Mutational analysis of a nanobody against a bacterial CARDB domain-containing protein

An arginine on one strand of the target, a bacterial CARDB domain-containing protein, places a positive charge in a site otherwise rich in serine, threonine and hydrophobic residues. The binder is a 118-residue nanobody. All structures and outcomes here are computed, and none is measured.

Target sequence: MASGILGQSAPSASSNTTVYTVPSSILAVVNVMVINRSGSNPVNVRIALSGSSSPSTTEWIEYDVTVPPKGVVERTGMALQAGKRVVVYMSTGDTSVTVTGLEQSA

Starting nanobody: QVQLVESGGGLVQAGGSLRLSCAASRSISNIILSGWYRQAPGKQRELVADIFSDDKTIYADSVKGRFTIARDNAKNTAYLQMNSLKPEDTAVYYCNAQIRLGITIDLWGQGTQVTVSS

Folding the sequences together gives this model.
Amino acid sequence: MASGILGQSAPSASSNTTVYTVPSSILAVVNVMVINRSGSNPVNVRIALSGSSSPSTTEWIEYDVTVPPKGVVERTGMALQAGKRVVVYMSTGDTSVTVTGLEQSA
Amino acid sequence: QVQLVESGGGLVQAGGSLRLSCAASRSISNIILSGWYRQAPGKQRELVADIFSDDKTIYADSVKGRFTIARDNAKNTAYLQMNSLKPEDTAVYYCNAQIRLGITIDLWGQGTQVTVSS
């Protein structure tokens, strides 16, 4: 079981990236933070909580939210069961994504 | 560098069976899960099945009861047994492994075509 940083990525533009997958027999409570490292370019951000690395339409909790240069988007306190992933999509390659949280036996 | 190579695809009549294999080029020690995805023409890639390192499994609803995922750790190979195939199972099938090396890394194979004729 883990606590703290559960996953991090600097995702490539225009593709889905799985940042964290809940392991078997674990319930995880997670926070997701996306920052835009660009000083000049906004980014469109999607975040999904999905049982798949290719999320379905209903699984997106952020869909092309615009994050300004040096900006941040954060979603916190989300409980995920085994097999669920935090999946992100970015319109640019200038972002960092961190998943923090707590894993508990389930 | 670890590579995933799929094999076992092909043409089969509806109601038939195929077994797909996904071989890793070397042993992978930090696997969270591995699995199979598929992509039909003009559609998004979708999850078919996952298998965790403790052998627990998750299946897409559309394949439950017909497909079985298994792993042989001694051969660094995952298998997808596909029974009672339907034309809607026609797709390119990709194997996937998720590993933890400080961060989560997805490894993907190049895909193998499965075509189910009516």

Numbering is sequential along each chain rather than by an antibody scheme. All mutations are in the nanobody, and target residues are labelled as such. Each candidate is compared with the parent sequence, the best design so far.

The first candidate combines D50Y, T104S and D106E. D50 in CDR2 forms a salt bridge with target R85, while in CDR3, T104 hydrogen-bonds to the target V19 backbone and D106 grazes target T18 and S53. Predicted affinity drops sharply. No reliable complex emerges; losing the charge pair may contribute, but the mutations cannot be separated.

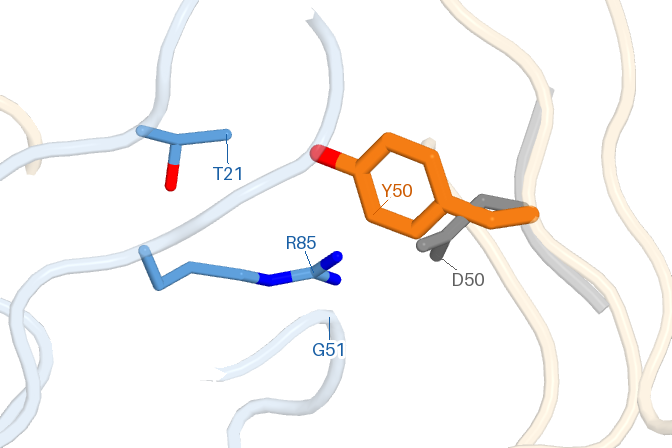
D50Y is overlaid on the parent pose near target T21, G51 and R85, with the old side chain gray, the new one orange and target residues blue. Throughout, dashed lines are the polar contacts of just the one model drawn; a bond that most other predictions lack is treated as absent in the text.

I32T, D54Y and K56E come next. I32 in CDR1 rests on target T21, and D54 and K56 in CDR2 hydrogen-bond to target S24 and S25. Next to the parent, this variant is predicted to bind far worse. Its placement is uncertain, possibly because hydrophobic packing and two polar contacts are disturbed together.

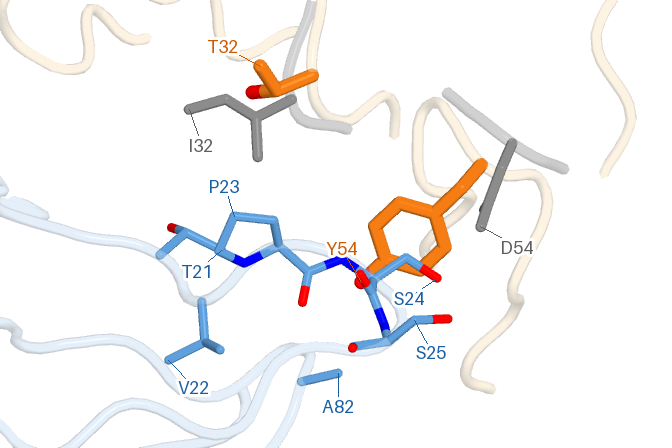
I32T and D54Y are overlaid on the parent pose near target T21, P23, S24 and S25.

Another candidate carries I28V, K56S and T104N. I28 in CDR1 has no lasting contact, K56 bonds to target S25, and T104 to target V19. Modelling places it far above the parent, which it replaces. V28 and S56 make no stable contacts, but N104 pairs backbone to backbone with target L6, packs against target V19 and Y20, and hydrogen-bonds to the target T21 backbone. It plausibly anchors CDR3 across two strands.

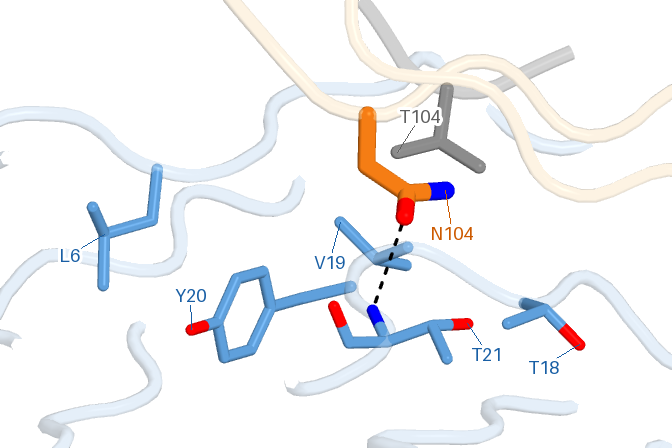
T104N is shown with target L6, V19, Y20 and T21.

I32V, L33F and D106L alter I32, which lies against target T21 and P23, L33, which brushes target T21 and R85, and D106, which packs on target T18 and bonds to its backbone. Expected affinity falls steeply. No dependable pose results. Leucine cannot form side-chain hydrogen bonds, although either CDR1 change could also be responsible.

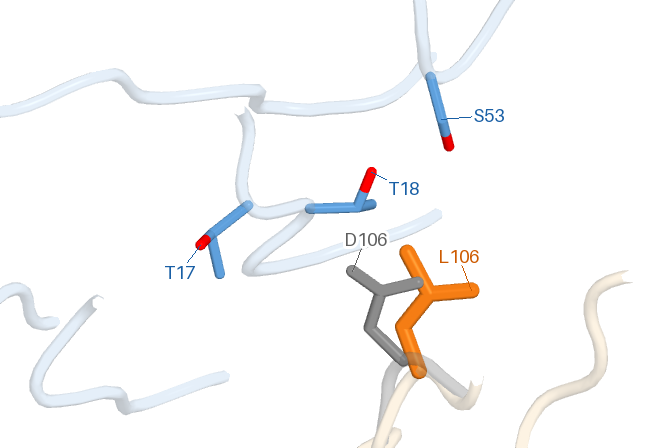
D106L is overlaid on the parent pose near target T17, T18 and S53.

R100Y and I103Y replace two CDR3 residues, one salt-bridged to target E103 and the other packed along target I5, L6 and Q8. This variant is predicted to bind worse than the parent. The pose shifts, Y100 finds no regular partner and Y103 only grazes target Q8, suggesting that the rings substitute for neither the charge nor the aliphatic fit.

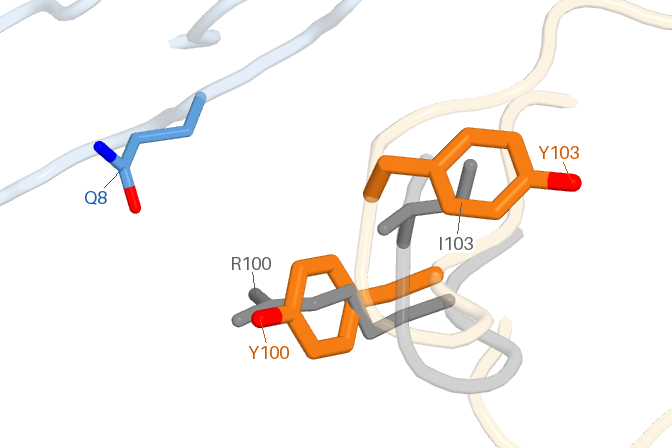
I103Y and R100Y are shown near target Q8, with the old binder overlaid on the new pose.

N104T restores threonine where asparagine engages target L6, V19, Y20 and T21. The calculation ranks it far below the parent. No convincing complex forms, and this single reversal implies that N104 supplies much of the earlier gain.

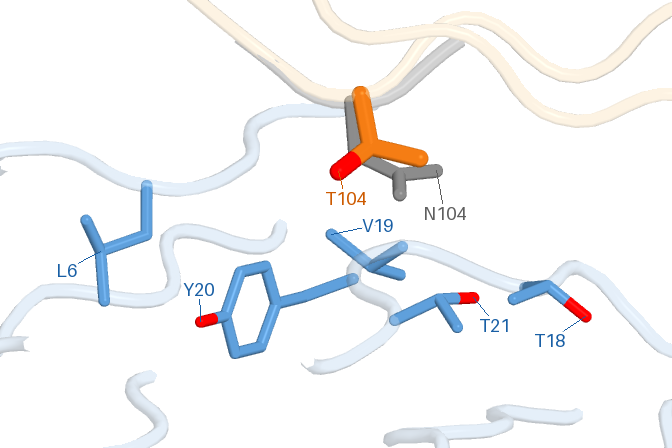
N104T is shown with target L6, V19, Y20 and T21.

I103M changes only the isoleucine lying along target I5, L6 and Q8. Predicted affinity goes down substantially. Methionine merely skims target Q8, and framework residues R45 and L47 lose their contacts with target S54 and S52. Isoleucine's compact, branched shape probably matters more than hydrophobicity alone.

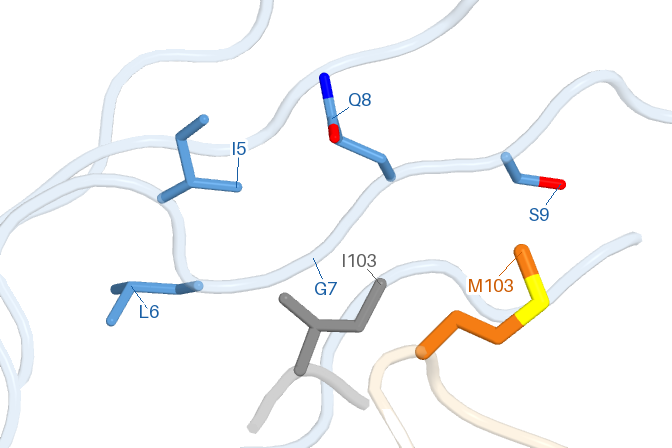
I103M is shown beside target I5, L6, G7 and Q8.

R100P with N104F removes both the arginine paired with target E103 and the asparagine bonded to target L6 and T21. Relative to the parent, modelled binding is much worse. The nanobody has no well-defined position. Proline may distort the loop, and phenylalanine may be too large and nonpolar.

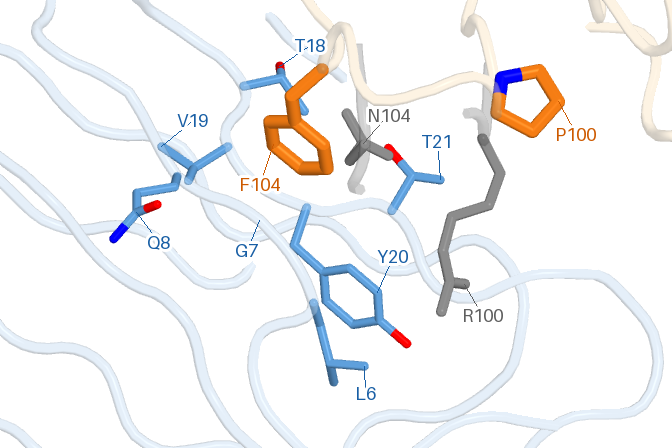
N104F and R100P are overlaid on the parent pose near target L6, Q8, Y20 and T21.

D54E lengthens a CDR2 side chain that rests on target S24. The prediction places it below the parent. E54 holds no contact, the pose moves, and framework Y37 loses its hold on target S52 and S53. Why one extra methylene has this effect is unclear.

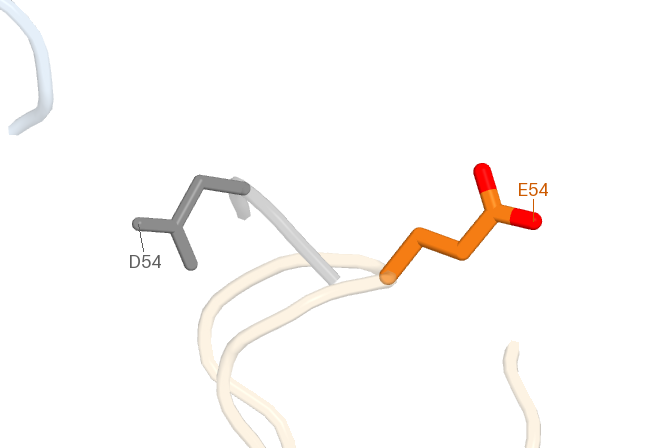
D54E is shown with the old binder overlaid on the new pose and no target residue close enough to draw.

Q98N accompanies N104T in the next candidate. Q98 in CDR3 touches target T18 and bonds to target T21, which N104 also engages. Computed affinity declines greatly. N98 keeps the T21 bond but loses T18, while T104 retains only target L6 and Y20. The threonine is the likelier cause, given its effect alone.

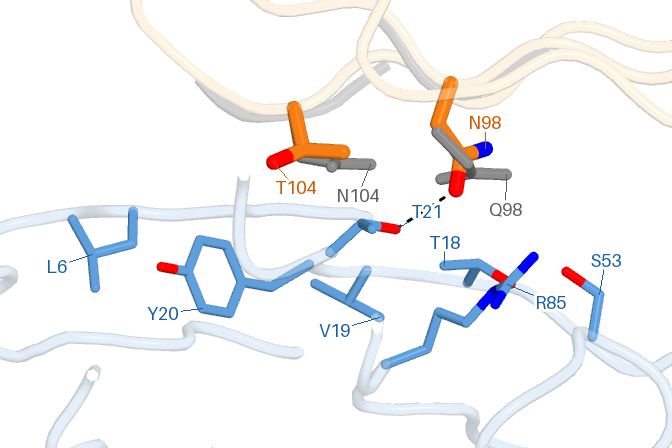
N104T and Q98N are shown with target L6, T18, Y20 and T21.

I58K introduces a charge at a CDR2 position with no persistent target contact. The variant is expected to bind better than the parent and succeeds it. K58 hydrogen-bonds to the backbone of target G51, presumably because its long side chain brings an amine within reach of the loop.

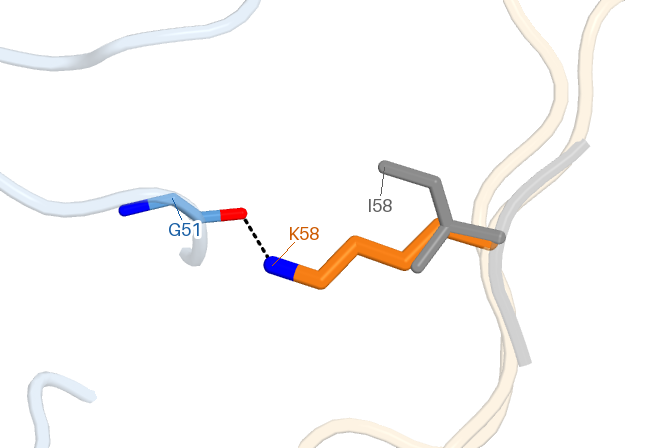
I58K is shown with target G51.

S53N and G102L enlarge nanobody S53 in CDR2, which grazes target S24, and G102 in CDR3, which has no regular contact. Modelling puts the pair below the parent. N53 bonds to target S24 and L102 brushes target I5, so the contacts do not explain the loss; removing a flexible glycine may strain CDR3.

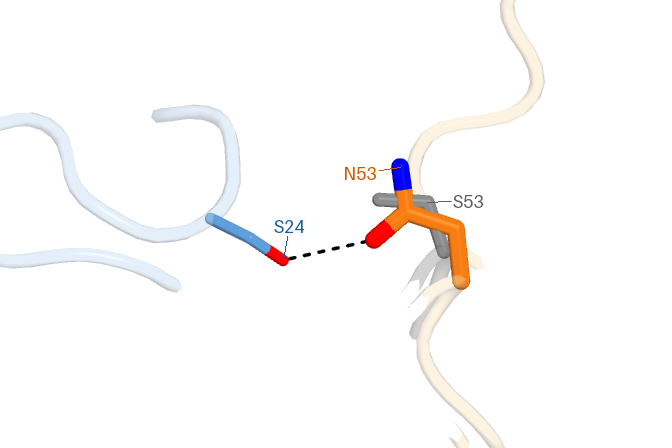
Nanobody S53N is shown with target S24.

Q98S and L101E replace the glutamine touching target T18 and T21 and a CDR3 leucine without stable contacts. Predicted affinity goes up, and this candidate becomes the parent. S98 preserves the T21 hydrogen bond, E101 stays unengaged, and I103 gains target G7. A smaller residue at 98 may let CDR3 settle, or glutamate may suit an exposed position better.

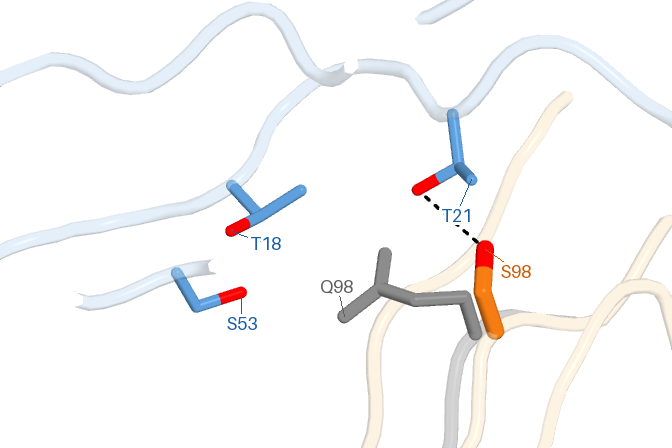
Q98S is shown with target T18, T21 and S53.

I103Y and N104T together alter the isoleucine spanning target I5 to Q8 and the asparagine contacting target L6, Y20 and T21. Against the parent, predicted binding is far worse. Y103 loses target I5 and T104 loses target T21, which probably loosens the loop.

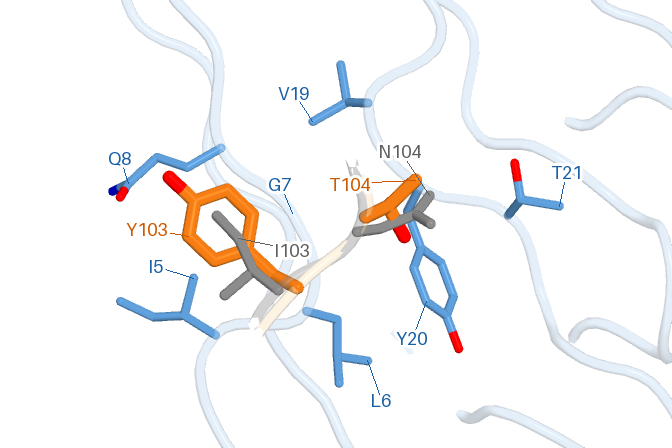
N104T and I103Y are shown with target I5, L6, Q8, Y20 and T21.

F52L removes a CDR2 ring that lies against target G83. The computed ranking is far below the parent. No trustworthy pose is found, suggesting that leucine does not fill the ring's place in this background.

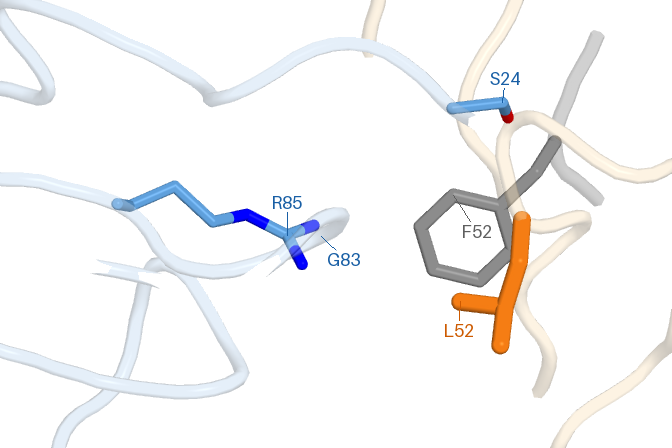
F52L is overlaid on the parent pose near target S24, G83 and R85.

F52L next appears with S34V and D54V. S34 in CDR1 has no consistent contact, F52 touches target G83, and D54 touches target S24. Expected affinity rises, and all three mutations are kept. L52 packs against target S24, A82 and G83. Target R85 loses D50 and Y37 but gains a hydrogen bond from N96 and a salt bridge from D106. Neither valine holds a target contact, so one or both may act by reshaping the loops around L52.

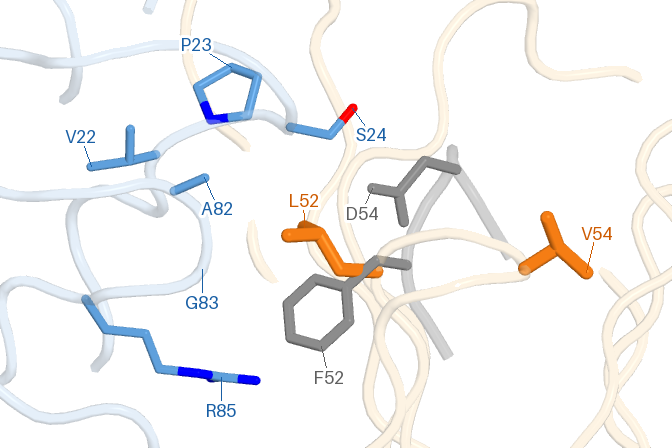
F52L and D54V are shown with target S24, A82, G83 and R85.

A further candidate combines I103Y, N104T and I105L. I103 packs along target I5 to G7, N104 engages target L6, Y20 and T21, and I105 has no lasting contact. It is predicted to bind far worse than the parent. Y103 trades target I5 for Q8, L105 remains unengaged, and L47 loses target S52. T104 keeps all of the asparagine's contacts, so these only partly explain the result.

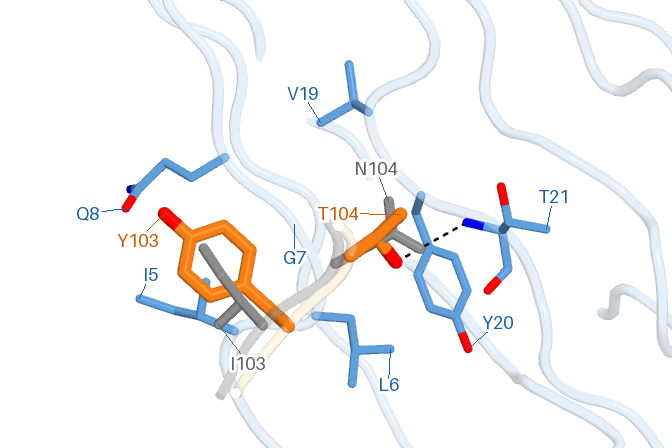
N104T and I103Y are shown with target I5, L6, G7, Y20 and T21.

The best design carries I28V, S34V, F52L, D54V, K56S, I58K, Q98S, L101E and T104N. It has a confidently modelled interface and is predicted to bind far better than the starting nanobody.

Final nanobody: QVQLVESGGGLVQAGGSLRLSCAASRSVSNIILVGWYRQAPGKQRELVADILSVDSTKYADSVKGRFTIARDNAKNTAYLQMNSLKPEDTAVYYCNASIREGINIDLWGQGTQVTVSS

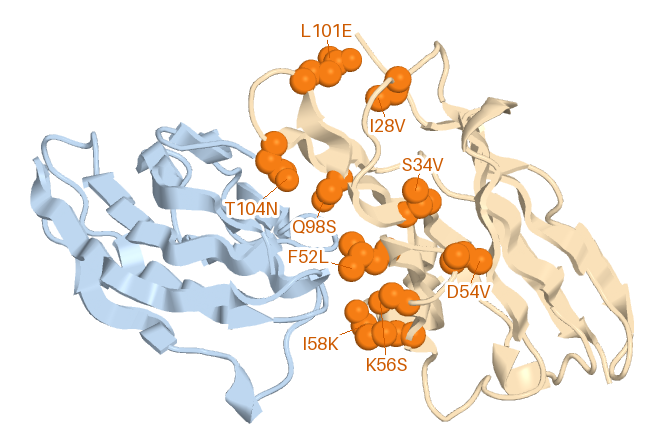
The final complex is shown with the target pale blue, the nanobody pale orange and side chains that differ from the start as orange spheres.

For this target, the predictions favor a CDR3 with branched, aliphatic I103 along target I5 to G7 and asparagine at 104 bridging target L6, Y20 and T21. The preferred design also places a small hydrogen-bonding residue at 98 and hydrophobic I32 and L33 against target T21, a positive charge at 100 opposite target E103, and an acidic partner for target R85, supplied by D106. Framework Y37, R45, L47 and W108 hold the target's S52 to S54 loop, and lysine at 58 adds a bond to neighbouring target G51. Position 52 suits a hydrophobic side chain against target G83, with leucine favored only alongside the S34V and D54V pair. The predictions argue against methionine at 103, threonine at 104, glutamate at 54 and F52L alone and, from combined mutations only, against aromatic residues at 103 or 104 and loss of the charges at 100 and 106.